A binder for this nuclear transport factor 2 family protein from Bacteroidota faced a mixed chemical problem. Across neighbouring helices and strands, aromatic rings that favor burial lay among amides and carboxylates that need hydrogen-bonding partners or water. All structures and binding effects described here were computed, and none was measured.

The target sequence was: MTKTEIAKAFSNGEFELTFQYLADNVLWTVVGENYFDCKKAVMNNCEQVSSYFKSVTTNFKMTNMIADNNLVAVCGTAEFIRDDKKANFVSACDVYEFNGNNKLQTITSYCIQEKNRISE

The starting binder, a 116-residue nanobody, was: QVQLVESGGGLVQPRGSLRLSCAASGFTLSQYGMSWYRQAPGKEREMVSTILASFGLTNYSDSVKGRFTISRDNAKNTVYLHMNSLKPEDTAVYYCNAFANSDIPWGQGTQVTVSS

This is the structural model for those sequences.
Amino acid sequence: MTKTEIAKAFSNGEFELTFQYLADNVLWTVVGENYFDCKKAVMNNCEQVSSYFKSVTTNFKMTNMIADNNLVAVCGTAEFIRDDKKANFVSACDVYEFNGNNKLQTITSYCIQEKNRISE
Amino acid sequence: QVQLVESGGGLVQPRGSLRLSCAASGFTLSQYGMSWYRQAPGKEREMVSTILASFGLTNYSDSVKGRFTISRDNAKNTVYLHMNSLKPEDTAVYYCNAFANSDIPWGQGTQVTVSS
Repeated sequence: MTKTEIAKAFSNGEFELTFQYLADNVLWTVVGENYFDCKKAVMNNCEQVSSYFKSVTTNFKMTNMIADNNLVAVCGTAEFIRDDKKANFVSACDVYEFNGNNKLQTITSYCIQEKNRISE
Repeated sequence: QVQLVESGGGLVQPRGSLRLSCAASGFTLSQYGMSWYRQAPGKEREMVSTILASFGLTNYSDSVKGRFTISRDNAKNTVYLHMNSLKPEDTAVYYCNAFANSDIPWGQGTQVTVSS
């Protein structure tokens, strides 16, 4: 897979396609929330997130992708629906840095969850 | 030493409220999606609520949806379950543990009893 294919797959929650491309010492930072240090920790979080995606209807939309050299940025939204009602909505930008061996070295996720929606 | 300690249970009247706490030690709670489970006498342990490690996403079983709220405080290494509108069928021992594949041992649980 190319760098942009790996990044898009990861951002779309197709994590299993990307596991062979994770560096052993990969760092996934979810800015303002937490981080996952090393391949095992990243894969464990991917498994938890995948289980959530299977429990609801998920609509991913990629709005932009920017690639330059060893960096890829993927921007988009995810809408999560349970029982025909919106369960959650996230706007995200994920920034991927590849190392000299074409492995994912860092993943930085900027996630904005829609809160306190009052609209009918 | 990895440990989970549940607390906050007790005897409560129907339609009452309780807040359960799950304190983690020996590991960093924020790296795990966490769930509350319950086990009533003669029944299998069942998941009642989940909070993911990232994205702030939560889920609830149909039996508790709208009545229970899961939250976490990563600075205190603690997960909470705020239970409202309690019913006799909510009577159970409540446990916390990781949502998916982990080696985290179960705690002793905390008993919630809703009088009939």

Numbering runs sequentially along each chain, rather than by an antibody scheme. Each candidate was made from, and compared with, the best binder so far, called the working design. Mutations always refer to the binder.

Phe99→Arg, in CDR3, was predicted to impair binding. It exchanged an aromatic ring for a positive charge, but neither this candidate nor the starting binder could be placed reliably on the target, so no contact explained the loss.

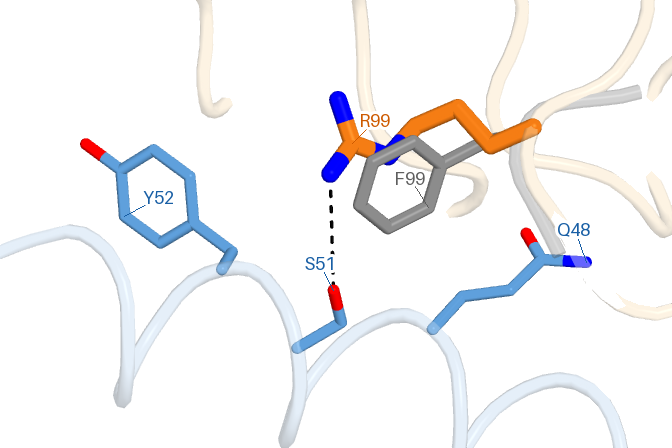
Phe99→Arg near target Gln48, Ser51 and Tyr52, with the old side chain gray, the new one orange and target residues blue. Each close-up shows one of several predicted models, with close polar atoms joined by dashes; the text follows the consensus of the predictions, so the two can differ.

The predicted outcome of Phe55→Lys, in CDR2, was a loss of binding. A flexible cation replaced a hydrophobic ring, and the binder's position remained too uncertain to interpret.

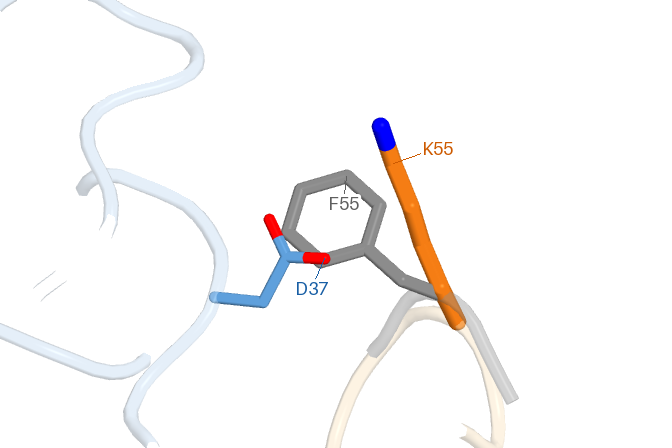
Phe55→Lys near target Asp37, with the old binder laid onto the new pose.

For the Leu57→Ala variant, also in CDR2, the modelled interface bound worse. Shortening the side chain removed nonpolar surface, although there was still no dependable geometry to show whether that mattered.

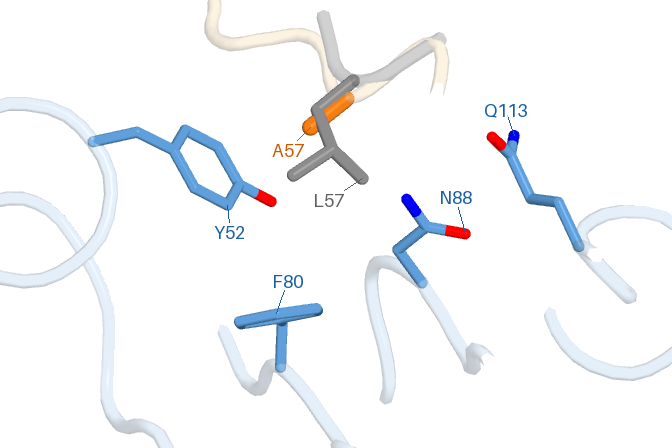
Leu57→Ala near target Tyr52, Phe80, Asn88 and Gln113.

Ala100→Pro, in CDR3, was predicted to improve binding. A defined complex now emerged, with the proline resting against Glu47 and Gln48 of a target helix. Because proline restricts backbone rotation, it may have held the loop in a shape suited to that helix. This candidate became the working design.

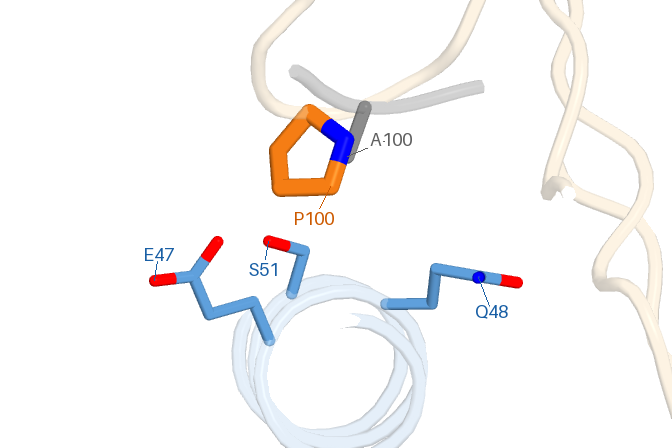
Ala100→Pro beside target Glu47, Gln48 and Ser51.

The predicted outcome of Tyr32→Ser, in CDR1, was no real change in binding. Both side chains only grazed target Gln48, suggesting that the ring contributed little directly. Tyrosine was retained.

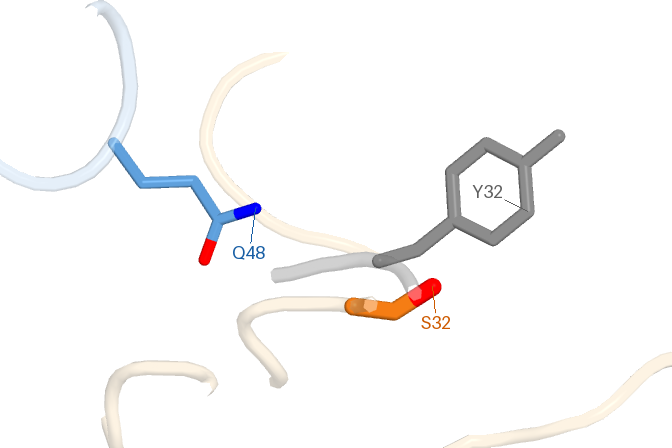
Tyr32→Ser beside target Gln48.

For the Ala53→Arg variant, in CDR2, the modelled interface bound far worse. Alanine had nestled against target Phe36 while its backbone hydrogen-bonded to Asn34 and Gln48. With arginine the binder had no reliable placement, plausibly because this close approach left no room for a long side chain.

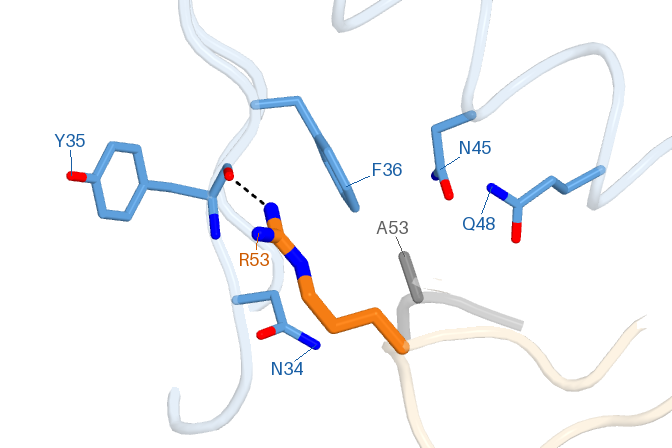
Ala53→Arg among target Asn34, Phe36, Asn45 and Gln48.

Ala53→Ser was expected to make no difference to binding. Serine preserved alanine's contacts and added hydrogen bonds to target Asn45 and Gln48. Those bonds may only have repaid the cost of taking a hydroxyl out of water, and alanine stayed in the working design.

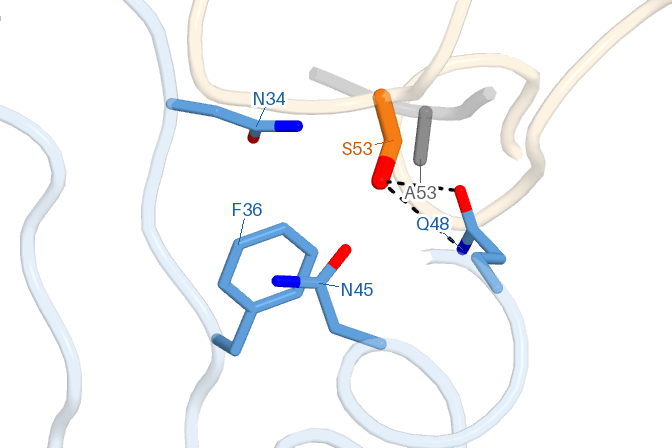
Ala53→Ser among target Asn34, Phe36, Asn45 and Gln48.

The predicted outcome of Ser30→Arg, in CDR1, was a large gain in binding. Serine had offered only a backbone hydrogen bond to target Asn34. Arginine kept it, added a side-chain bond to the same residue, and lay along Asn34 and Tyr35, its length apparently suiting this strand.

Nearby, binder Gln31 gained a hydrogen bond to target Asp37, binder Phe55 traded contact with target Val49 for Glu33, and binder Ser54 drew away from target Phe36. The benefit may therefore have included a resettling of both loops. Arg30 was carried forward.

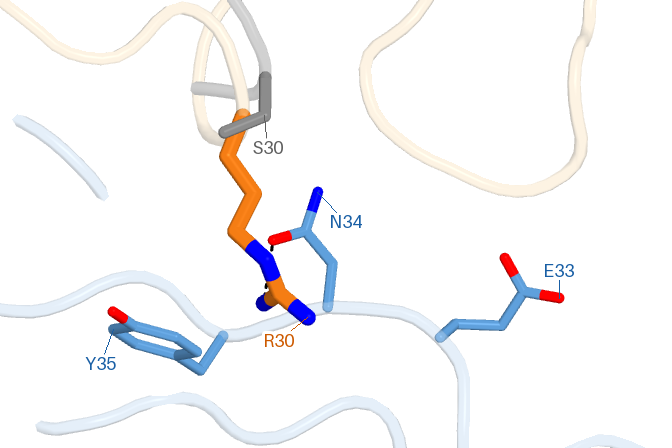
Ser30→Arg beside target Glu33, Asn34 and Tyr35.

For the Ala53→Tyr variant, the modelled interface bound far worse. Alanine's backbone bonds to target Asn34 and Gln48 gave way to an undefined complex. The ring, like arginine before it, was presumably too large for the space beside target Phe36.

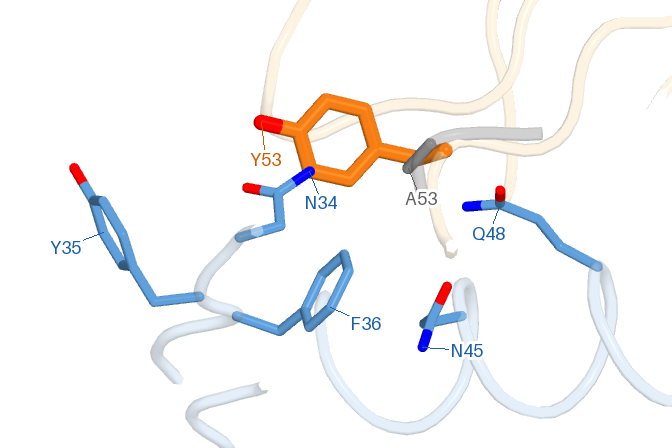
Ala53→Tyr near target Asn34, Phe36 and Gln48, with the variant laid onto the earlier design's pose.

Ser54→Pro, in CDR2, was predicted to impair binding severely. Serine had only brushed target Glu33, Asn34 and Phe36, yet proline left the binder without a credible placement. Its constrained backbone may have distorted the turn that presented binder residues 53 and 55.

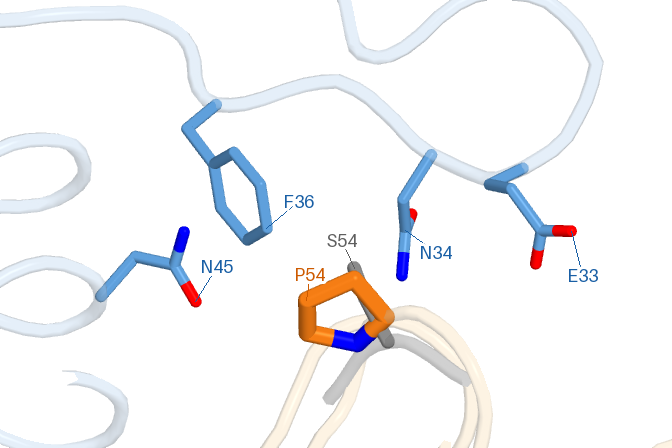
Ser54→Pro near target Glu33, Asn34 and Phe36.

The predicted outcome of Ala53→Ser together with Phe55→Leu was a gain in binding. Serine kept the backbone bonds and added side-chain bonds to target Asn45 and Gln48, while losing contact with Phe36. Leucine gave up phenylalanine's contact with target Val30, but stayed against Glu33 and Cys111 and added a backbone bond to Gln113 alongside that to Glu33.

Elsewhere, the backbone of binder Thr58 bonded to target Arg82, although binder Asp62 approached the like-charged target Asp83. Serine alone had been neutral in an earlier background, which hinted at a role for leucine without isolating it. Both mutations entered the working design.

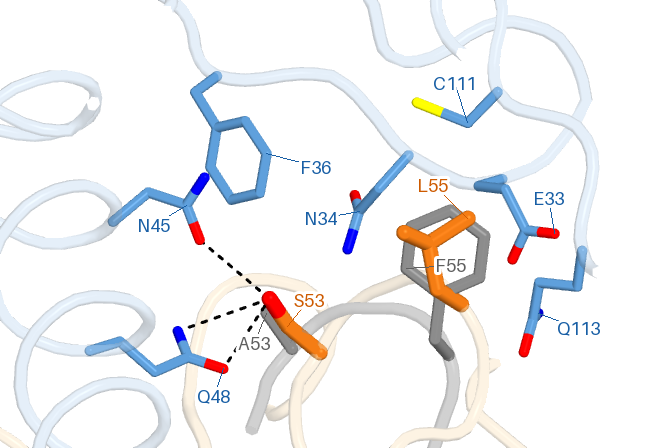
Ala53→Ser and Phe55→Leu among target Glu33, Asn34, Asn45, Gln48, Cys111 and Gln113.

For the Tyr32→Leu variant, the modelled interface bound better. Leucine, like tyrosine, scarcely reached target Gln48, so the effect seemed indirect. Binder Phe99 and Pro100 gained contact with target Ser51, and binder Thr58 gained a backbone bond to target Tyr52. Meanwhile, binder Arg30 lost its side-chain bond to target Asn34 and its contact with Tyr35, and binder Ser53 lost its bond to target Asn45. Leu32 was kept.

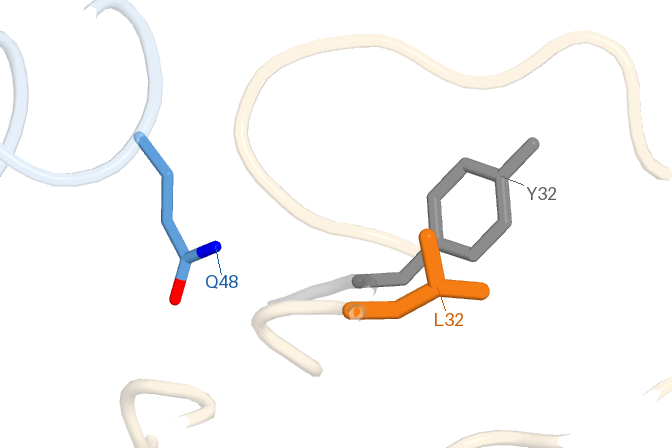
Tyr32→Leu beside target Gln48.

Leu32→Phe was expected to impair binding. Contact with target Gln48 stayed marginal, and binder Ser53 even recovered its bond to target Asn45. The contacts did not explain the loss, and leucine remained.

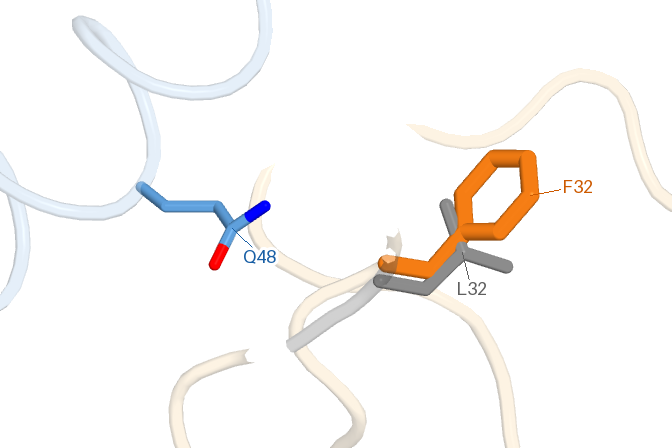
Leu32→Phe beside target Gln48.

The predicted outcome of Ser53→His together with Phe99→Asn was a large loss of binding. Serine had bonded to target Asn34 and Gln48, and phenylalanine had covered Gln48 and Ser51; afterwards no trustworthy interface remained. Crowding at position 53 would fit earlier results, but the two effects could not be separated.

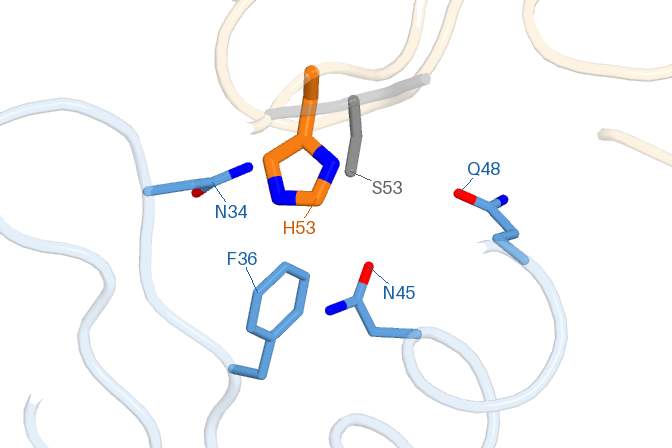
Ser53→His, one of the two mutations, among target Asn34, Phe36, Asn45 and Gln48.

For the variant combining Gly33→Phe in CDR1 with Leu57→Phe, the modelled interface bound far worse. Glycine's backbone had bonded to target Gln48, and leucine had lain against Tyr52 and Asn88. With both rings added the binder's position became uncertain, and this candidate alone could not show which was responsible.

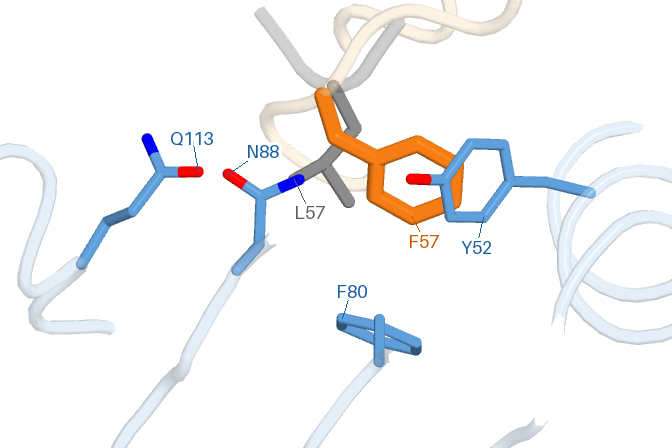
Leu57→Phe, one of the two mutations, near target Tyr52, Phe80 and Asn88, with the variant laid onto the earlier design's pose.

Ser53→Ile was predicted to impair binding severely. The hydroxyl that had bonded to target Gln48 was removed, and the complex lost definition. Since alanine had been tolerated without a hydroxyl, isoleucine's branched bulk was the likelier cause.

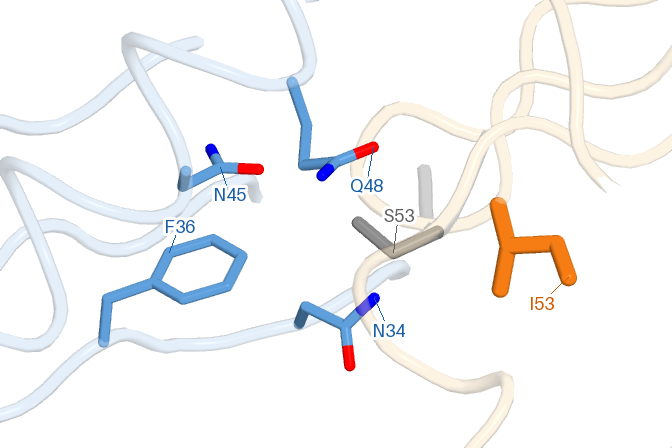
Ser53→Ile among target Asn34, Phe36, Asn45 and Gln48.

The predicted outcome of Asn101→Ser, in CDR3, was no real change in binding. Asparagine had hydrogen-bonded to target Glu47, which the shorter serine hardly reached. That bond was perhaps worth little in competition with water. Asparagine was retained.

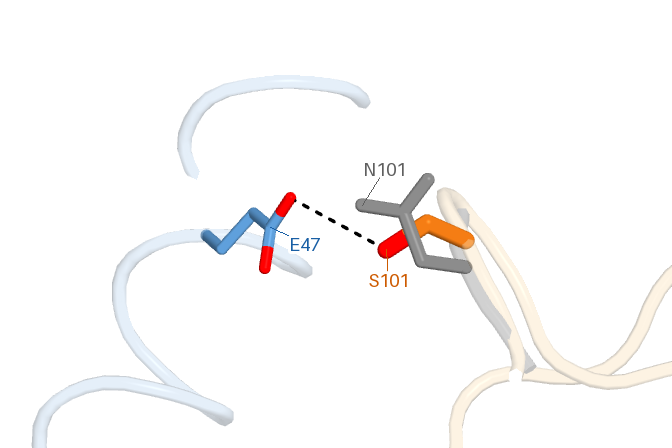
Asn101→Ser beside target Glu47.

For the variant with Leu57→Phe alone, the modelled interface bound no differently. The ring kept leucine's contacts with target Tyr52 and Asn88 and extended to Phe80, Val90 and Gln113, while binder Phe99 lost contact with target Gln48. Broader packing brought no net benefit, so leucine stayed. This tolerance pointed to Gly33→Phe as the likely source of the earlier double mutant's loss.

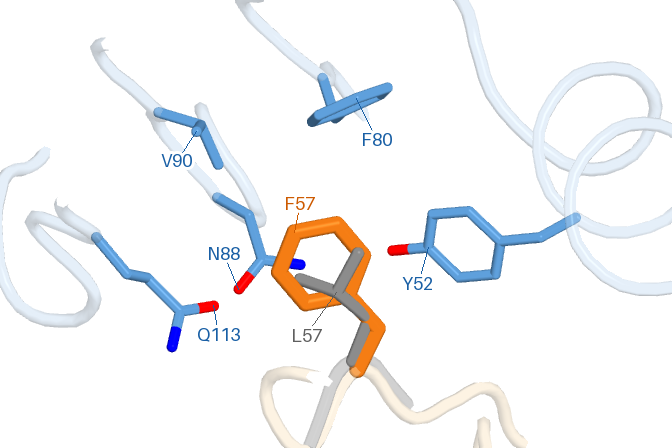
Leu57→Phe among target Tyr52, Phe80, Asn88, Val90 and Gln113.

Ser54→Arg was expected to impair binding severely. Serine had skimmed target Val30, Glu33, Asn34 and Phe36, whereas arginine pressed against Val30, and binder Ser53 regained its bond to target Asn45. These contacts did not account for the loss, though confining a large cation beside a hydrophobic side chain may have been costly.

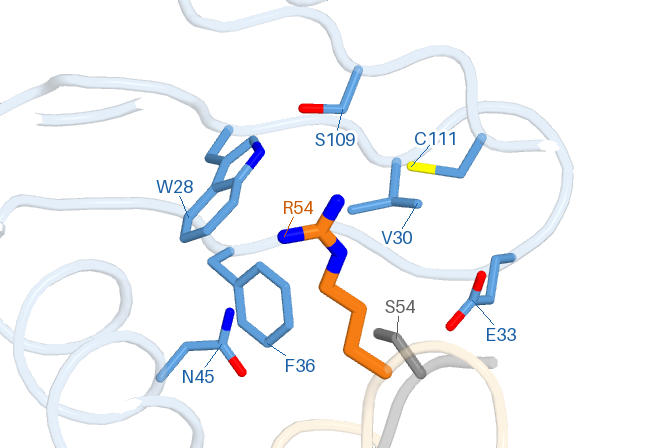
Ser54→Arg near target Trp28, Val30, Glu33 and Phe36.

The best design overall carried Ser30→Arg, Tyr32→Leu, Ala53→Ser, Phe55→Leu and Ala100→Pro. It formed a confidently modelled interface and was predicted to bind far better than the starting nanobody.

Its sequence was: QVQLVESGGGLVQPRGSLRLSCAASGFTLRQLGMSWYRQAPGKEREMVSTILSSLGLTNYSDSVKGRFTISRDNAKNTVYLHMNSLKPEDTAVYYCNAFPNSDIPWGQGTQVTVSS

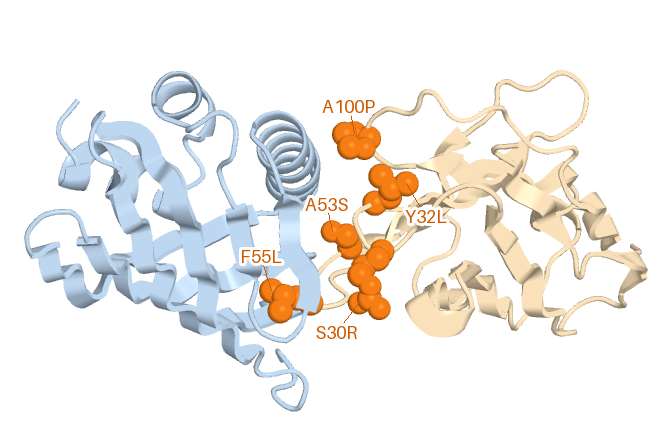
The whole final complex, with the target pale blue, the binder pale orange and the side chains that differ from the start as orange spheres.

Taken together, the predictions favored a binder whose backbone came close to the target's polar groups. Binder Gly33 and Ser53 bonded to target Gln48, Arg30 and Ser53 to target Asn34, and Leu55 to target Glu33 and Gln113. This arrangement suited arginine at binder position 30, alanine or serine at 53, serine at 54 and probably glycine at 33, with leucine at 32 helping indirectly.

Around these bonds, the models favored nonpolar cover: leucine at binder position 55 against target Val90 and Cys111, leucine or phenylalanine at 57 against target Tyr52, and Phe99 and Pro100 along the helix bearing target Gln48 and Ser51. A salt bridge from framework Lys65 to target Asp83 was present but untested, and the bond from binder Asn101 appeared dispensable. The clearest things to avoid were bulk at position 53, proline or arginine at 54, and probably a ring at 33. Added contacts helped only sometimes, whereas crowding the CDR2 turn consistently weakened predicted binding.